# Pairing with a strand of a redoxin domain

A binder that lies alongside a β-strand has two chemical problems to solve. It must align its backbone with the strand's hydrogen-bonding groups, and it must accommodate the side chains that project from the sheet. At this site, on a redoxin domain-containing protein from Methanoregulaceae, those side chains include both greasy and positively charged ones.

Target sequence: MRSGRLLIFVYNCDRGNLSAIKDYSQKLSLDKAPECNLLALISSPVGIKKGWKRYIQELGIPARFLHKDEYEEEFGALLTPLPAVFLHIQKTRILLISGDELGRIKTVEDLIALVNQKIGG

Starting minibinder, 67 residues: GLRIRRRAGLFVFEFGAGSLLTAEPDEDVELFAEALRNVRPSRRERRRAIRSFRRLRRRYRRRVAAQ

The predicted pose of the binder on its target:
């Protein structure tokens, strides 16, 4: 199966100190937390949560995390409010998880369950 | 039901269950149909979406070829 699926998490908020974590193994004191629910769900004081990293690594679908500006530079204008999760299949994009749905999620485990629900059957 | 619009050079399909699909005009019809399965449209929505995409895509290709 060569569907070419790409899962893209798009945010439009200040990343706080998260942008300084290159390999996720560094210890950092977070002076400024991420400002949006999407990034806050997947982050901890020391970086990206290990459970999230493991999930993405084992998912079998490439995943990218892009700021609004990065997404628009690569893919053109955004047509939906942010944050959002898209499933890209070649030149077609599906809004997989809306900002409203993301706003109702409280834990990274809930996010994992929702992604699985949306991409599975 | 299904609403179809053009925005920012893209074809936008809004489905009755609130799902949204956006396609570039030069997307392959078979790949569009494959992606459409992820939206889980009704049979009527699926047929109309594919037919409309073919029509819109054909118009786009003719316009580009005329330039």
């Amino acid at each position: 199966m060569r569907s070419g699926r790409l899962l893209i998490f798009v945010y439009n908020c200040d990343r706080g100190n998260l942008s300084a974590i290159k390999d996720y193994s560094q210890k950092l004191s977070l002076d400024k937390a991420p400002e949006c629910n999407l990034l806050a769900l997947i982050s901890s004081p020391v970086g990206i949560k290990k459970g999230w990293k493991r999930y993405i690594q084992e998912l079998g679908i490439p995943a990218r995390f892009l700021h609004k500006d990065e997404y628009e530079e690569e893919f053109g204008a955004l047509l939906t409010p942010l944050p959002a999760v898209f499933l890209h299949i070649q030149k077609t994009r599906i809004l997989l998880i809306s900002g409203d749905e993301l706003g109702r999620i409280k834990t990274v485990e809930d996010l994992i369950a929702l992604v699985n629900q949306k991409i599975g059957g | 039901g299904l609403r179809i619009r053009r925005r920012a050079g893209l074809f936008v399909f809004e489905f009755g269950a609130g799902s949204l699909l956006t396609a570039e005009p030069d997307e392959d019809v078979e790949l569009f149909a494959e992606a459409l399965r992820n939206v889980r449209p009704s049979r009527r929505e699926r047929r109309r979406a594919i037919r409309s995409f073919r029509r819109l895509r054909r118009r786009y290709r003719r316009r580009v070829a005329a330039q």

In the starting design, the binder's third strand and the following loop make backbone hydrogen bonds from L20, T22 and E24 to target L95, R93 and K91, respectively. Binder D26 and E27 gather around the target's K91 turn, while the binder's first helix covers target L87, I89, Q90, T92 and I94.

All structures and binding changes here come from a computational model, and none is measured. Each candidate carries one swap and is compared with the working design, the best one so far.

## E24M

E24M is expected to be a much weaker binder. The binder's loop glutamate lies against target K91 and shares a backbone hydrogen bond with it, but with methionine the model cannot place the binder reliably. Methionine could form the same backbone bond, so the loss may reflect the removal of negative charge near the lysine.

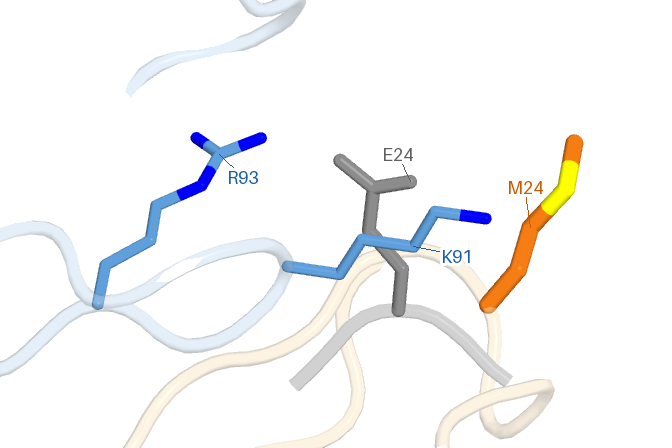
E24M laid onto the earlier design's pose near target K91 and R93, with the old side chain gray, the new one orange and target residues blue. Dashes in these pictures mark polar contacts in a single prediction; the discussion ignores those that don't recur across predictions.

## E27D

Shortening binder E27 to aspartate brings a large predicted loss. This loop glutamate rests against target K91 and hydrogen-bonds to the backbone of K91 and T92, as well as to the T92 side chain. The candidate has no dependable docked structure. Since the charge is preserved, reach is the likely problem.

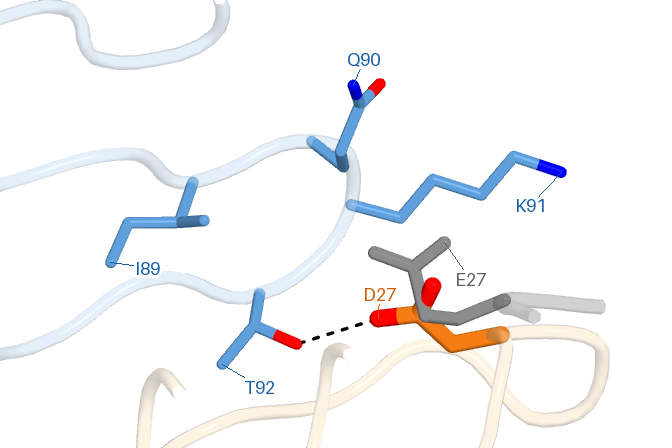
E27D beside target I89, Q90, K91 and T92.

## L10Y

L10Y is inferior by the score. On the binder's second strand, leucine only grazes target L79 and R93, and tyrosine grazes L79 alone. Binder R40 gains a hydrogen bond to the target Q117 backbone, but binder R7 loses its contact with L79. The ring may disturb its neighbours without finding a useful surface of its own.

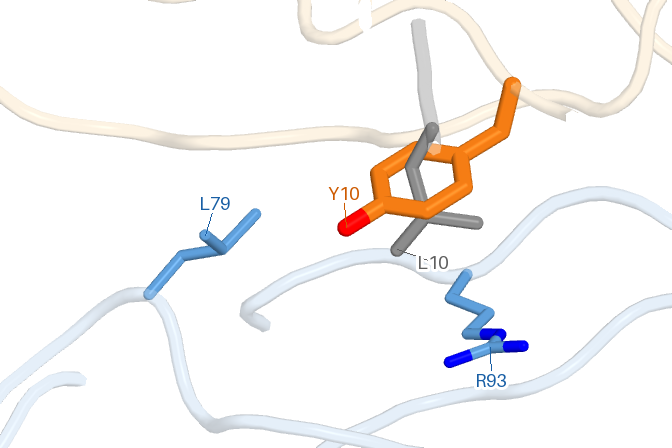
L10Y with target L79 and R93.

## E34F

A large predicted loss follows E34F. The glutamate, in the binder's first helix, makes only a glancing contact with target S3, and the phenylalanine candidate cannot be positioned with confidence. So slight an original contact does not explain the result.

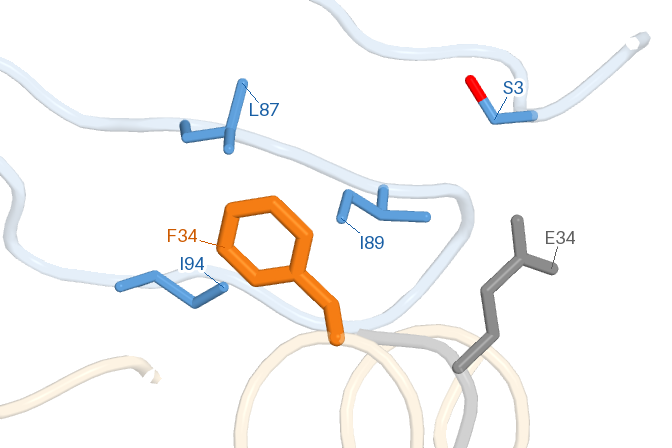
E34F laid onto the earlier design's pose, near target S3, L87, I89 and I94.

## R7Y

With R7Y, the design is expected to bind much more weakly. Arginine on the binder's first strand leans on target L79, and tyrosine touches both L79 and A77. Elsewhere, binder R40 gains a bond to the target Q117 backbone, while binder N38 loses contact with target I94. The rigid ring may shift the binder's seating, although these changes hardly account for the size of the loss.

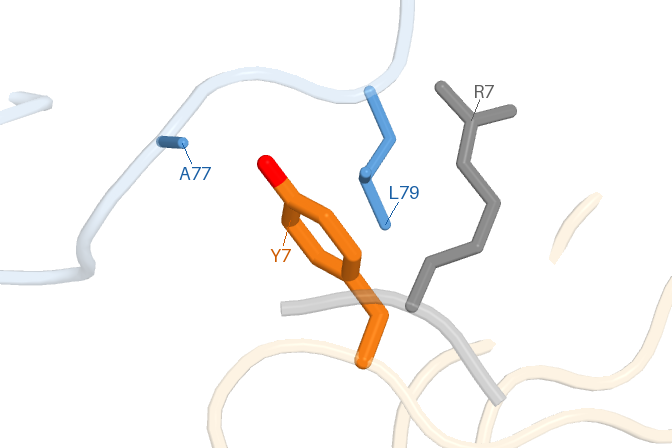
R7Y next to target A77 and L79.

## R40K

R40K leaves the score essentially unchanged. Arginine, in the loop after the binder's first helix, hydrogen-bonds to the backbone of target G120, whereas lysine rests against G121 at the end of the chain. That hydrogen bond appears dispensable. The starting sequence remains the working design.

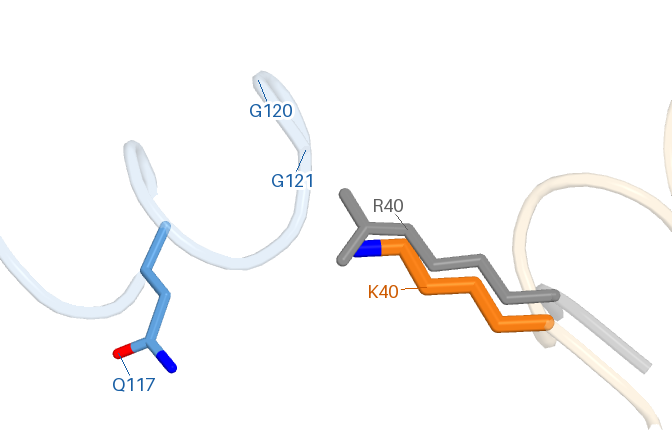
R40K near target Q117, G120 and G121.

## T22M

T22M is expected to be a stronger binder. Threonine on the binder's pairing strand contributes a backbone hydrogen bond to target R93. Methionine keeps it and also nestles against target L79, F86 and R93, although binder E27 loses its bond to the T92 backbone. A flexible, nonpolar side chain is a reasonable match for this largely hydrophobic patch, but the gain could also come from removing threonine's hydroxyl or branching. T22M enters the working design.

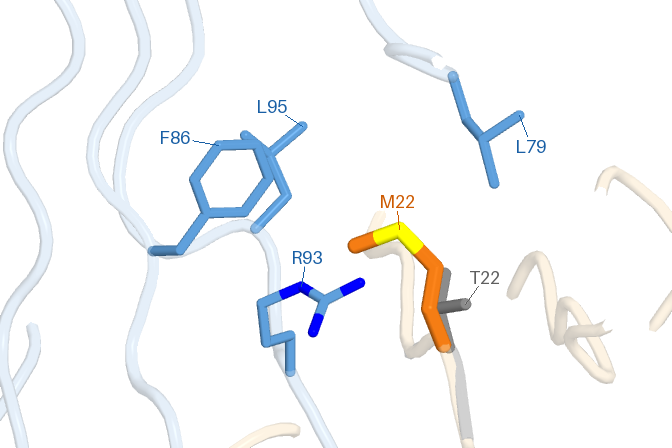
T22M among target L79, F86, R93 and L95.

## M22A

Trimming the new methionine to alanine gives no clear predicted gain or loss. The side-chain contacts with target L79, F86 and R93 disappear, while the backbone bond to R93 survives. Other binder residues may compensate: R7 bonds to the target L78 backbone, L10 settles against L79, and E27 recovers its bond to the T92 backbone.

Methionine's extra contacts are therefore not essential. Both methionine and alanine are nonpolar and lack a β-branch, and either feature might explain an advantage over threonine. The working design keeps M22.

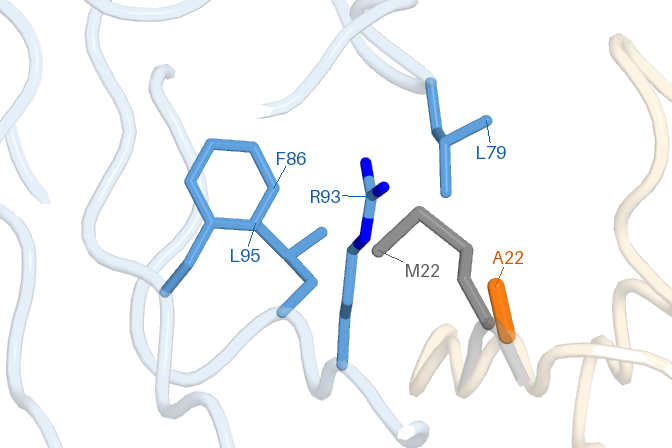
M22A with target L79, F86, R93 and L95.

## R7E

Reversing the charge with R7E is about neutral by the score. Glutamate lies against target L79 as arginine does, and binder E27 regains its bond to the target T92 backbone. Given the earlier tyrosine result, this position seems to care more about a slender, flexible side chain than about the sign of its charge. R7 is retained.

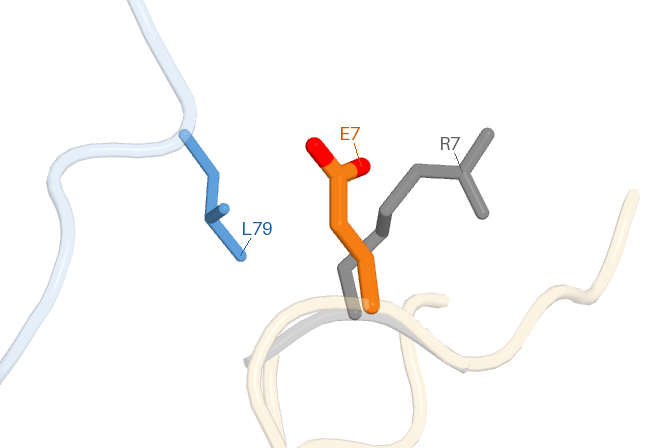
R7E against target L79.

## E27D, revisited

Applied to the current working design, E27D is again far inferior by the score. This time there is a modelled pose to inspect. Aspartate still touches target K91 and hydrogen-bonds to T92, but it lacks glutamate's bond to the K91 backbone. This supports the inference that the extra methylene is needed to bring the carboxylate to the target's turn.

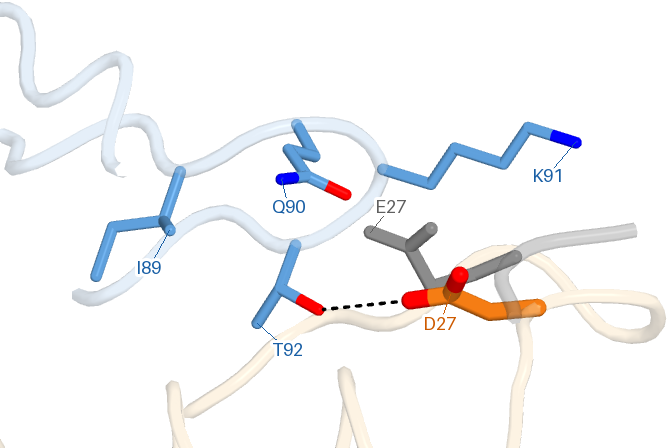
E27D at the target turn formed by I89, Q90, K91 and T92.

## L10I

L10I yields a predicted loss. Binder L10 is only in light contact with target L79 and R93, while isoleucine sits more firmly against L79. The contacts do not explain why this is worse. Leucine outperforms both isoleucine and tyrosine, perhaps because its shape better suits the binder's own sheet.

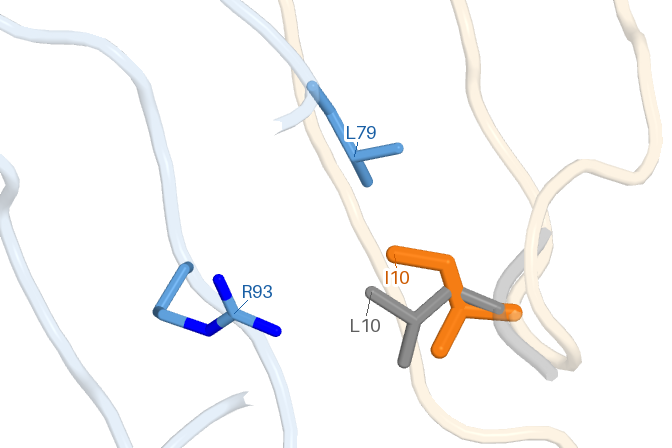
L10I near target L79 and R93.

## E24P

The E24P candidate is expected to be a far weaker binder. Proline still touches target K91, and binder R40 gains a contact with target G121, but the backbone hydrogen bond to K91 is gone. Proline has no amide hydrogen to donate and also restricts the loop's shape. Like methionine, it removes the negative charge, so both backbone and side chain may matter here.

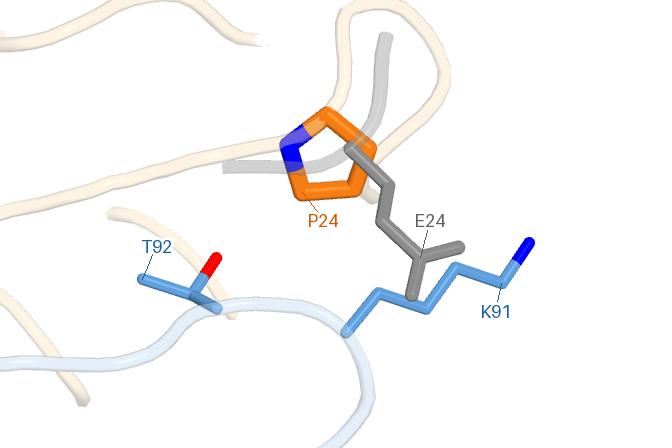
E24P beside target K91 and T92.

## A23Q

A23Q produces a large predicted loss. Alanine, on the binder's pairing strand, just brushes target K91 and T92, and with glutamine the binder's placement becomes uncertain. Position 23 lies between two residues that bond to the target backbone, so a plausible reading is that a longer side chain crowds the pairing.

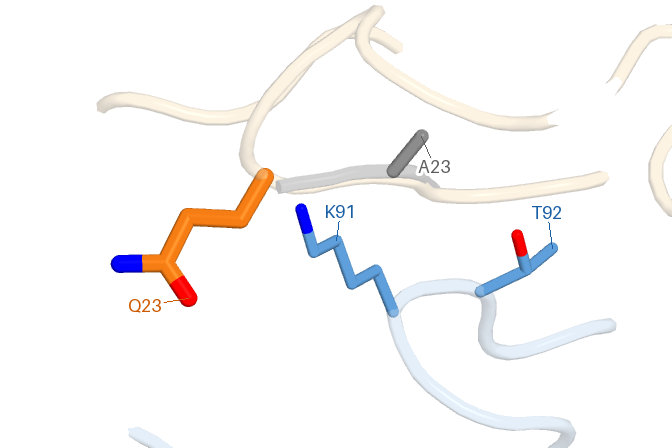
A23Q facing target K91 and T92.

## D26N

By the score, D26N is markedly inferior. The binder's loop aspartate lies against target K91 and forms a salt bridge with it, while the asparagine candidate yields no trustworthy arrangement of the chains. Asparagine is nearly the same size but uncharged, which points to the ion pair as an important part of recognition.

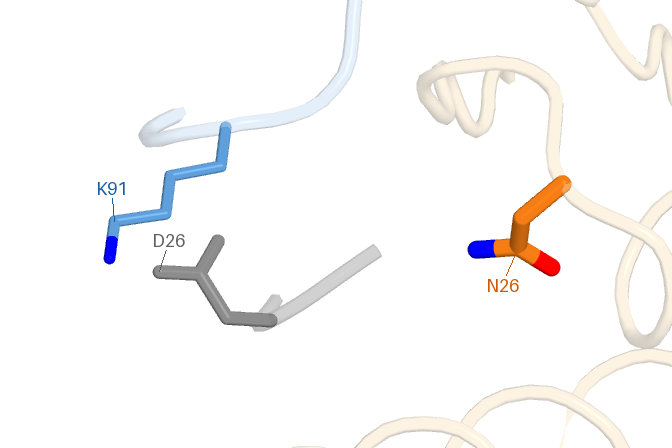
D26N laid onto the earlier design's pose beside target K91.

## L20F

L20F is expected to be a weaker binder. Leucine on the binder's pairing strand rests on target L95 and shares a backbone hydrogen bond with it. Phenylalanine keeps both interactions and also reaches target T80. The contacts give no clear reason for the loss, though a flat ring may fit less comfortably here than leucine does.

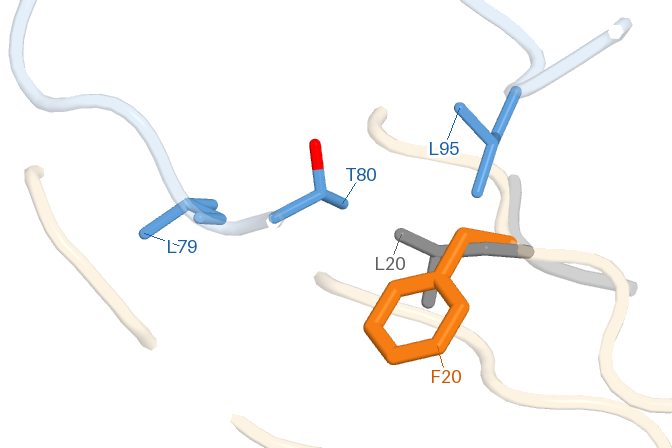
L20F with target L79, T80 and L95.

## N38Y

N38Y delivers a predicted gain. Asparagine, in the binder's first helix, touches target L87 and I94. Tyrosine keeps those contacts, extends to I89 and I119, and hydrogen-bonds to target R5. Its chemistry appears well matched to the site, with a ring to cover aliphatic side chains and a hydroxyl for a polar neighbour.

Other contacts adjust as well. Binder A35 trades target I89 for I94, E27 regains its bond to the T92 backbone, and R40 bonds to the Q117 backbone. N38Y joins T22M in the working design.

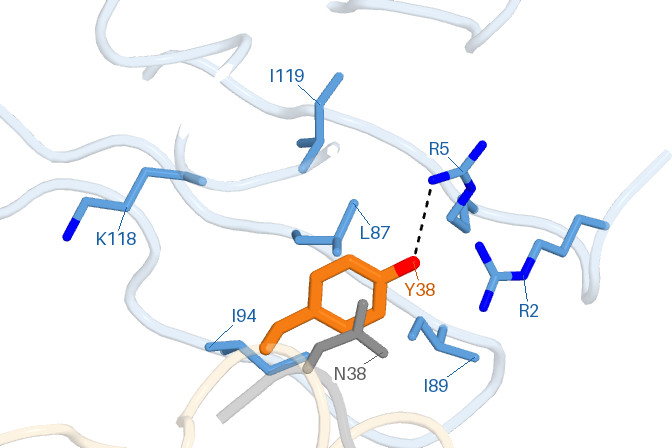
N38Y among target R2, R5, L87, I89, I94, K118 and I119.

## V39I

Predicted binding holds about level with V39I. In the working design, this valine in the binder's first helix only skims target I94, and isoleucine makes fuller contact. The added methyl group may offer little because binder L21, A35 and Y38 already cover I94. Valine stays.

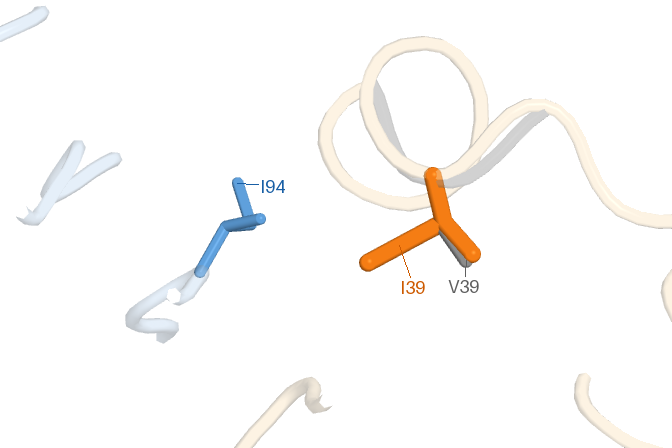
V39I next to target I94.

## The resulting design

The best design overall carries T22M+N38Y. It is far superior to the starting design by the score, and its interface is modelled with confidence.

Final sequence: GLRIRRRAGLFVFEFGAGSLLMAEPDEDVELFAEALRYVRPSRRERRRAIRSFRRLRRRYRRRVAAQ

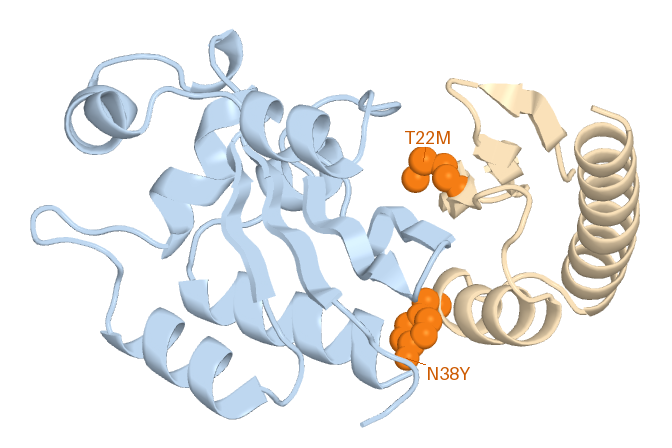
The whole final complex, with the target pale blue, the binder pale orange and the side chains changed by T22M+N38Y as orange spheres.

## What this target wants from a binder

The predictions favor an intact backbone pairing from binder positions 20, 22 and 24 to target L95, R93 and K91. Along this stretch, they prefer leucine at 20, methionine or alanine at 22, and a small residue such as alanine at 23.

Around target K91, they favor an acidic loop of precise dimensions: glutamate at binder position 24, aspartate at 26 for the salt bridge, and glutamate at 27 to reach the turn's backbone. Removing these charges, shortening E27 or placing proline at 24 brings large predicted losses.

On the hydrophobic surface around target L87, I89, I94 and I119, the predictions favor tyrosine at binder position 38, with its hydroxyl near target R5. Binder L21 and A35 share this surface in the model, although neither is varied here.

The margins allow some freedom, accepting arginine or glutamate at binder position 7, valine or isoleucine at 39, and arginine or lysine at 40. Aromatic swaps at 7, 10, 20 and 34 are all disfavored, as is isoleucine at 10. Added contact alone is thus a poor guide, and the predictions reward a ring only where it meets a broad nonpolar patch and a partner for its polar tip.